The target is the DRBM domain of ribonuclease 3 from Shewanella putrefaciens.

Target sequence: DAKTLLQEYLQGLKKPLPDYQVINIEGDAHDQTFTVECRIEDLSQSVIGVASSRRKAEQIAAAQVLELLKK

Starting binder sequence: SNEEAALQSKINNTKGSIVEVKADIVETEANIAYYEALVNSGAASAADRDKLRRLKSDLRLFKQALPKYQRELARLLAQQ

Modelled complex:
Amino acid sequence: DAKTLLQEYLQGLKKPLPDYQVINIEGDAHDQTFTVECRIEDLSQSVIGVASSRRKAEQIAAAQVLELLKK
Amino acid sequence: SNEEAALQSKINNTKGSIVEVKADIVETEANIAYYEALVNSGAASAADRDKLRRLKSDLRLFKQALPKYQRELARLLAQQ
Repeated sequence: DAKTLLQEYLQGLKKPLPDYQVINIEGDAHDQTFTVECRIEDLSQSVIGVASSRRKAEQIAAAQVLELLKK
Repeated sequence: SNEEAALQSKINNTKGSIVEVKADIVETEANIAYYEALVNSGAASAADRDKLRRLKSDLRLFKQALPKYQRELARLLAQQ
């Protein structure tokens, strides 16, 4: 998964692990929306993931970071 | 009926959210304990202190959510 790939990539470069933070939780408990921020040392701007669970939002954010690192 | 199925789905999803947020609280408290130990021993970096602050912010969000979810579950169960 994207979180594991990002972690392995950064560890291979001997860099700090990604830092995820929950920015917001909205909606009812049966239909909630998580907004999560992923920060890595190499990017000055954080990357946002939005999904129905914290773990899914983190995966989305990590995938986007990986796409940025490929550029 | 469609209404009964929709209510049961909300109940099931709310129960899932409660399980997840309880797990998030436990995980976050364990991580906070780790970083607090680094701070208390003098071994924490500036990055470690930032991480601790963010973990505490996460914990507040999760702890605020849990009682709201528990009240929502009670309301949904009362509609059965």

Every complex described here is a computer model, and every binding outcome is predicted from such models rather than measured.

Q: What does E27W, in the binder's first helix, do to the starting design?

A: Computed binding goes down sharply. Binder Glu27 forms salt bridges with target Arg54 and Arg55, both on a helix. Tryptophan has no charge to offer them, which may be why the mutant cannot be placed reliably. The starting design remains the parent, the best design so far, from which the next mutant is made.

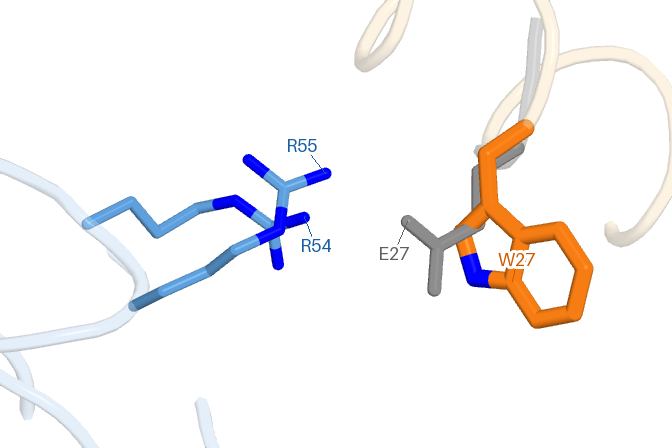
E27W beside target Arg54 and Arg55, with the old side chain gray, the new one orange and target residues blue. Dashes in these pictures mark polar contacts in a single prediction; the discussion ignores those that don't recur across predictions.

Q: How does Y69N, in the second helix, fare?

A: Computed binding goes up, and this mutant becomes the parent. Binder Tyr69 lies against Ala29 and Gln32 in a target loop and hydrogen-bonds to Gln32. Asparagine keeps the Ala29 contact and the hydrogen bond, suggesting that a small polar group is enough here.

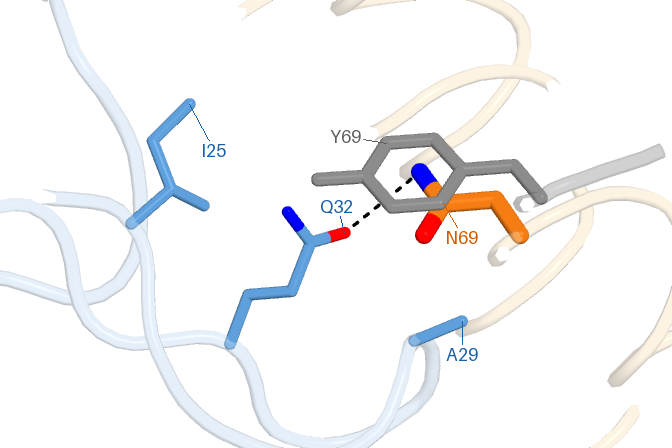
Y69N with target Ile25, Ala29 and Gln32.

Q: What happens with T14L/N69L?

A: There is a large drop in computed binding. In the parent, both binder residues touch target Ala29, and Asn69 bonds to target Gln32. Leucine side chains cannot hydrogen-bond, and the mutant has no dependable docking position, though either replacement could be responsible.

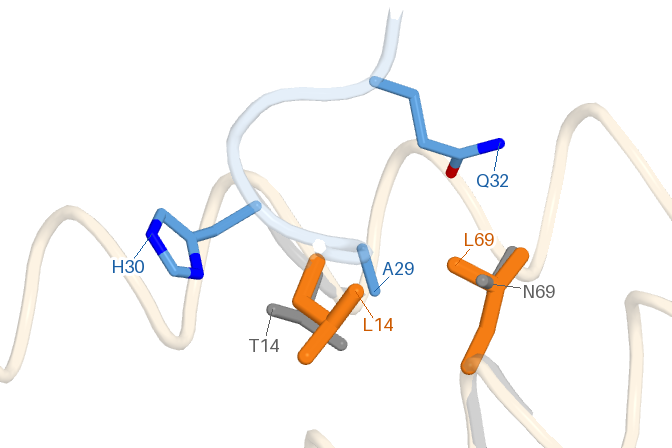
T14L/N69L laid onto the parent's pose, with target Ala29, His30 and Gln32.

Q: What is the effect of L61K, in the second helix?

A: Computed binding stays about level, so the parent is kept. Like leucine, the binder's lysine rests on target Val22, and it also reaches Ile23 on the same strand. Its long carbon stem can apparently stand in for a hydrophobic side chain.

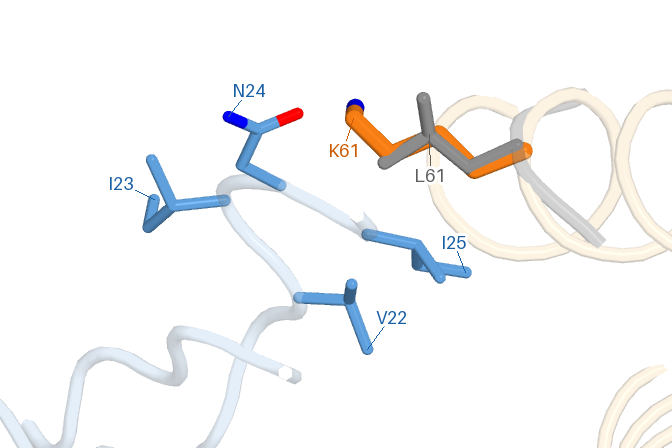
L61K along target Val22, Ile23, Asn24 and Ile25.

Q: And S17A, in the first helix?

A: It sends computed binding far down. Binder Ser17 hydrogen-bonds to target Gln32 and to the backbone of target Ala29, whereas alanine only grazes them. Just a hydroxyl is removed, so that group probably helps anchor the loop.

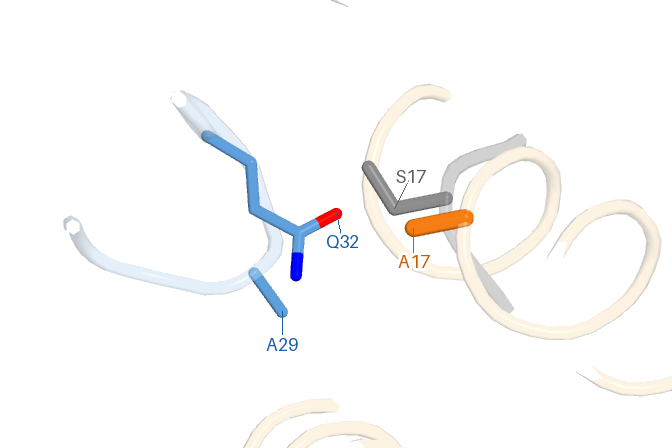
S17A facing target Ala29 and Gln32.

Q: What comes of F62D/E72L, both in the second helix?

A: Computed binding falls steeply, and no trustworthy complex emerges. Binder Phe62 sits against target Val22, Ile25 and Arg54, a partly hydrophobic patch that should suit a short, charged aspartate poorly. Leucine also cannot make the hydrogen bond from binder Glu72 to target His30, so both replacements may contribute.

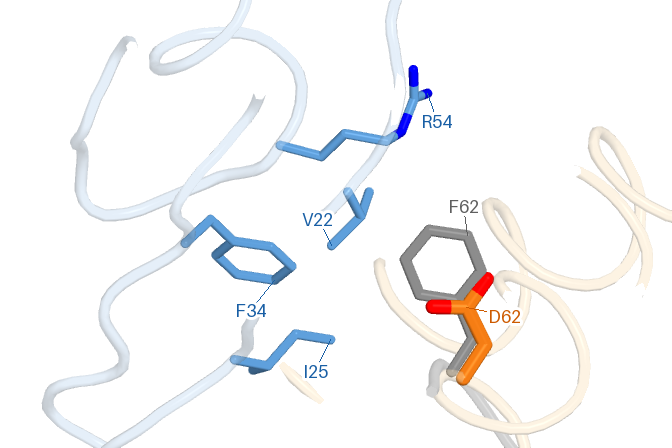
F62D laid onto the parent's pose, with target Val22, Ile25, Phe34 and Arg54.

Q: How does N13G/S17A/E72Q compare with the parent?

A: Its computed binding is far lower. Binder Asn13 and Glu72 both hydrogen-bond to target His30, which glycine and glutamine hardly reach. Binder Ala17 touches target Ala29 without the serine's bonds, and binder Glu27 loses its bridge to target Arg55. Since S17A is damaging alone, the cost of the other two is unclear.

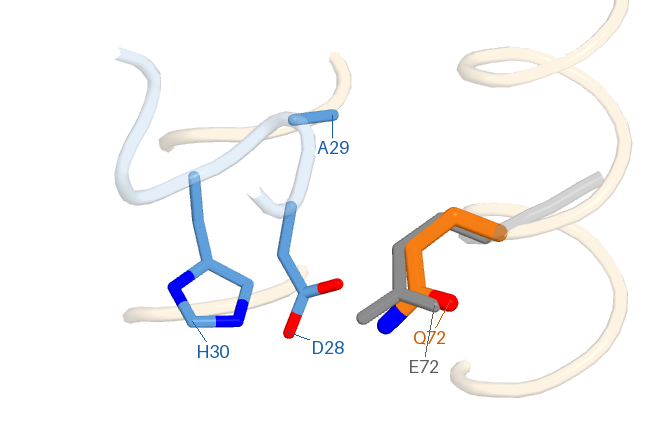
E72Q near target Asp28, Ala29 and His30.

Q: What about T14I/F62W?

A: Computed binding goes down a long way, with no reliable placement for the mutant. Binder Thr14 meets target Ala29, and binder Phe62 covers the patch around target Val22 and Ile25. Both replacements add bulk, so crowding at either site is plausible.

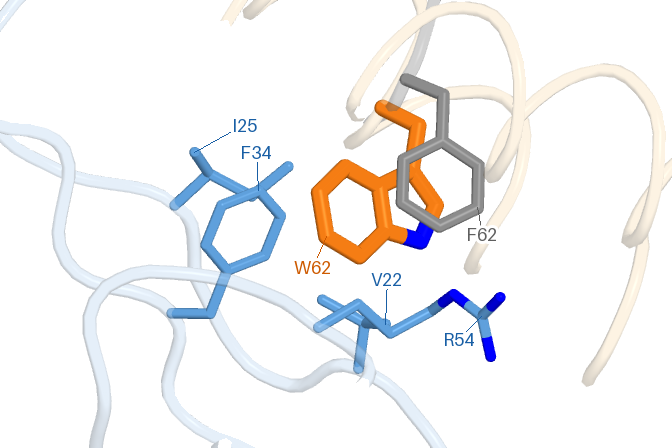
F62W laid onto the parent's pose, with target Val22, Ile25, Phe34 and Arg54.

Q: What does V21I/A65V/E72D do?

A: Computed binding rises, and all three replacements pass into the new parent. Binder Val21 and Ala65 only skim the target, whereas Ile21 reaches target Phe34 and Val65 meets target Ile25. Binder Asp72 trades a hydrogen bond with target His30 for one with the Ala29 backbone, while staying near the negative charge of target Asp28. Binder Leu61 also gains contact with target Asn24 and Ile25. Fuller hydrophobic packing is a likely benefit, but no single replacement can be credited.

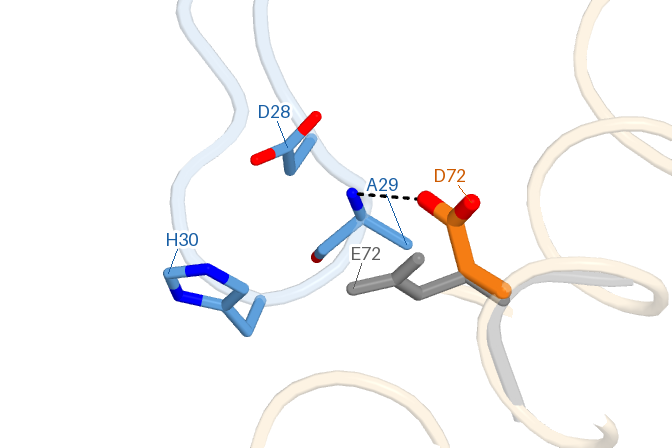
E72D near target Asp28, Ala29 and His30.

Q: What follows from D24V, in the first helix?

A: A steep decline in computed binding. Binder Asp24 leans on target Arg54 and forms a salt bridge with it. With valine the bound arrangement becomes uncertain, probably because that charge pairing is gone.

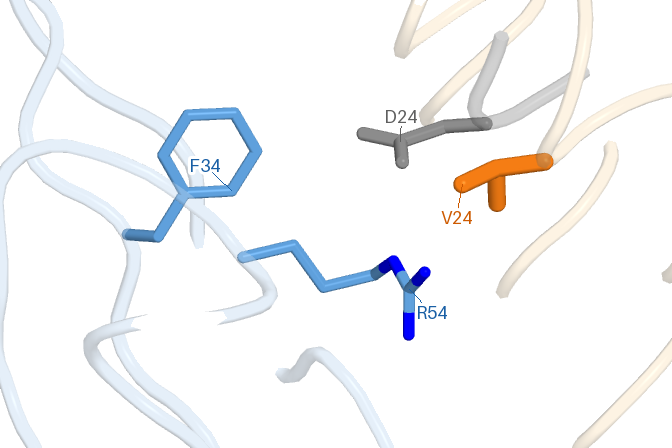
D24V with target Phe34 and Arg54.

Q: How does the binder respond to R54K/D72F?

A: Computed binding drops heavily, and the mutant has no convincing fit. The binder's own Arg54, in its second helix, bridges to target Asp19 and lies against target Gln21. Lysine keeps the charge but has less reach, while phenylalanine puts a large ring where binder Asp72 bonds to the target Ala29 backbone. The two effects cannot be separated.

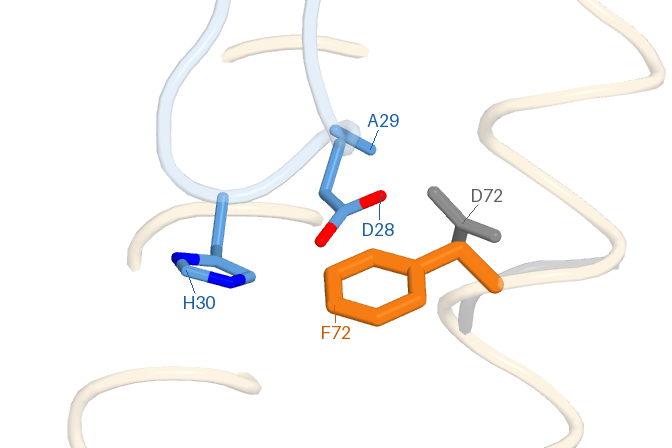
D72F laid onto the parent's pose, with target Asp28, Ala29 and His30.

Q: What happens with N13Y, in the first helix?

A: Computed binding is essentially unchanged, and the parent stays. Binder Asn13 touches target His30 and bonds to its backbone. Tyrosine keeps only the packing, so either the bond is dispensable or the ring makes up for it.

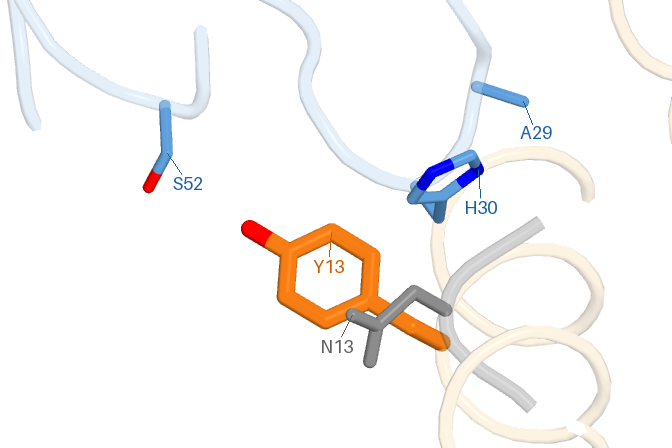
N13Y with target Ala29, His30 and Ser52.

Q: And A5R/I21V/N69Y?

A: This combination takes computed binding far down. Binder position 5 has no lasting target contact either way. Binder Val21 lets go of target Phe34, while Tyr69 resumes its earlier loop contacts. Some hydrogen bonds appear elsewhere, but binder Glu27 loses its bridges to target Arg54 and Arg55. The two reversions seem likelier causes than A5R.

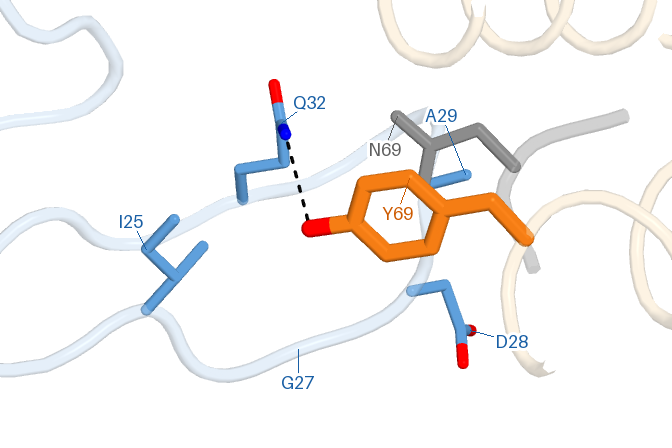
N69Y with target Ile25, Gly27, Asp28, Ala29 and Gln32.

Q: What is the effect of T14F?

A: Computed binding goes down markedly. In this parent, binder Thr14 touches target Ala29 and hydrogen-bonds to the backbone of target His30. Phenylalanine contacts both without that bond, and binder Asp72 loses its own bond to target Ala29. The ring seems to disturb the close fit around the loop.

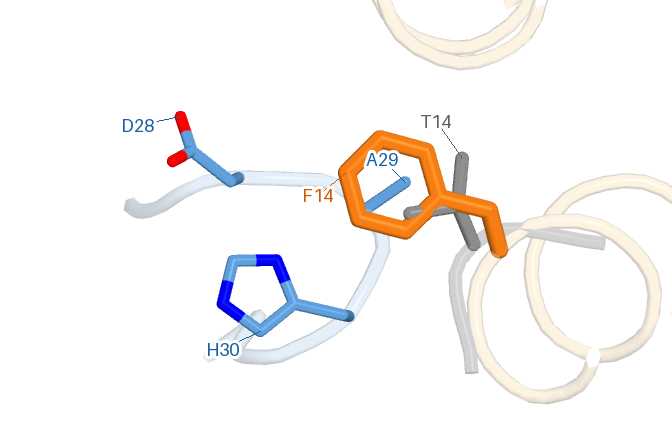
T14F beside target Asp28, Ala29 and His30.

Q: How does R54L in the binder fare?

A: Computed binding falls by a wide margin, leaving no well-defined complex. Leucine cannot reproduce the arginine's salt bridge with target Asp19. It does remove a positive charge from near target Arg39, but any relief appears too small to compensate.

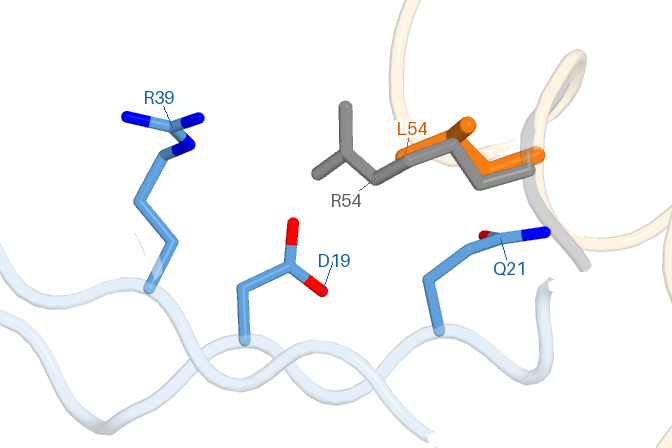
R54L with target Asp19, Gln21 and Arg39.

Q: What comes of E20D/L61K?

A: Computed binding goes up, making this the parent. Binder position 20 only brushes target Ser53, before and after. Binder Lys61 keeps leucine's contact with target Val22 but gives up Asn24 and Ile25. These contacts do not explain the gain, and because L61K alone is neutral in a different parent, that comparison cannot assign it to E20D.

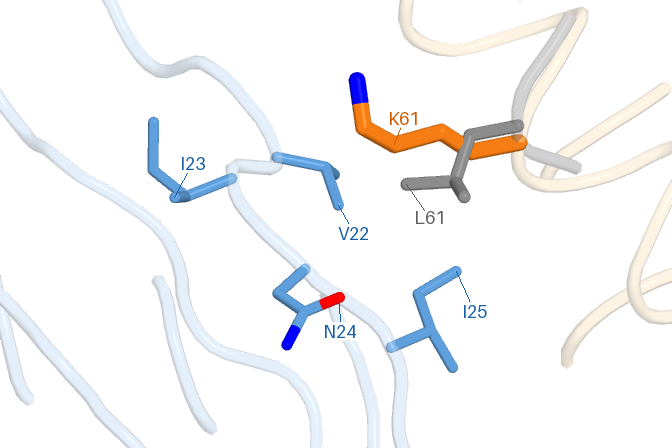
L61K with target Val22, Ile23, Asn24 and Ile25.

Q: What does N13Y/D58E/F62L do?

A: It lowers computed binding greatly, and the mutant cannot be docked with confidence. N13Y, facing target His30, is tolerated alone in an earlier parent, so suspicion falls on the others. A longer glutamate may misalign the hydrogen bond from binder Asp58 to the target Val22 backbone, and leucine may underfill the space of binder Phe62.

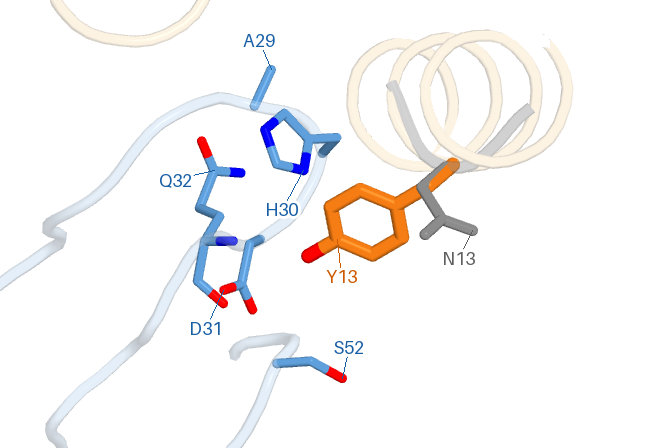
N13Y laid onto the parent's pose, with target Ala29, His30, Asp31, Gln32 and Ser52.

Q: What about N13F/I21R?

A: Computed binding ends up far below the parent's. Binder Phe13 still meets target His30, and binder Arg21 still meets target Phe34, though binder Asp24 loses its packing against target Arg54. Given the earlier tolerance of a ring at position 13, placing a charge against hydrophobic Phe34 is the more probable cause.

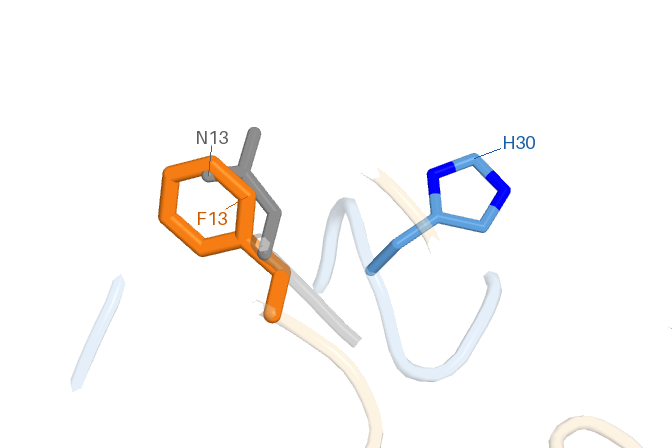
N13F beside target His30.

Q: How does D24L compare with the parent?

A: Computed binding goes down sharply. Binder Leu24 settles against target Val22, and the aspartate's bridge to target Arg54 is gone. Binder Ser17 and Asp20 gain contacts, but the bridges from binder Glu27 to target Arg55 and from binder Arg54 to target Asp19 break. Together with D24V, this suggests that the acid helps hold the binder in position.

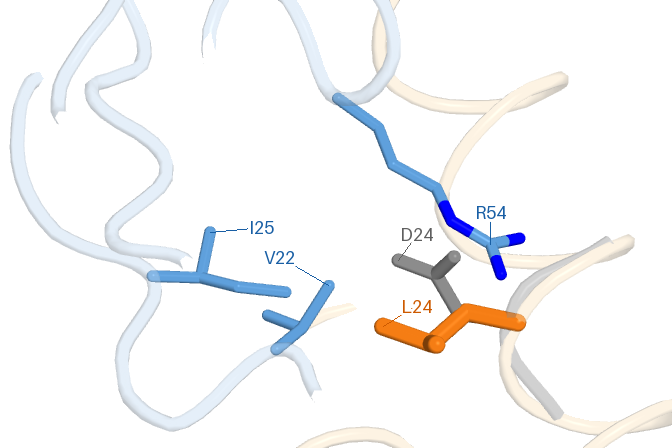
D24L with the parent laid onto the mutant's pose, showing target Val22, Ile25 and Arg54.

Q: Which design is best overall?

A: It carries E20D/V21I/L61K/A65V/Y69N/E72D. Its computed binding is far above that of the starting design, and its interface is modeled with confidence.

Final binder sequence: SNEEAALQSKINNTKGSIVDIKADIVETEANIAYYEALVNSGAASAADRDKLRRLKSDLRKFKQVLPKNQRDLARLLAQQ

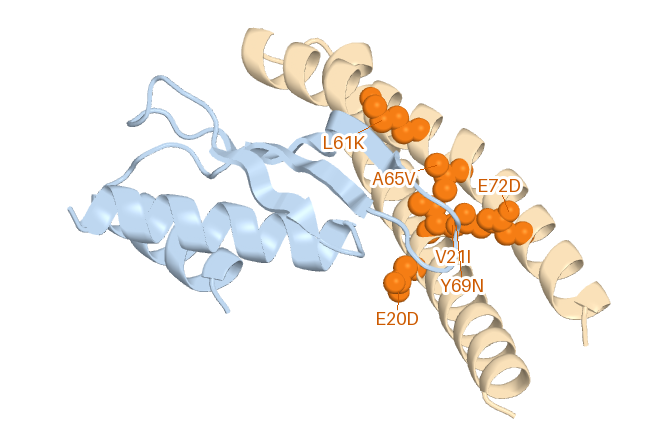
The whole final complex, with the target pale blue, the binder pale orange and side chains that differ from the start as orange spheres.

Q: What does this target want from a binder?

A: The predictions favor matched charges: binder Asp24 and Glu27 opposite the target's Arg54 and Arg55, and binder Arg54, accompanied by Lys51, opposite target Asp19.

Along the target's strands they favor well-sized hydrophobic groups, with binder Phe62 on Val22 and Ile25, binder Ile21 on Phe34 and binder Val65 on Ile25, while binder Asp58 bonds to the Val22 backbone. These preferences rest on combined replacements, so they are less certain individually.

At the target loop from Ala29 to Gln32, they favor compact polar side chains: binder Thr14, Ser17, Asn69 and Asp72. Binder positions 13 and 61 allow some variation.

The models argue against hydrophobic replacements at binder positions 24, 27 and 54, losing the Ser17 hydroxyl and adding bulk at position 14. More tentatively, they disfavor a charge at position 21 and replacing Phe62.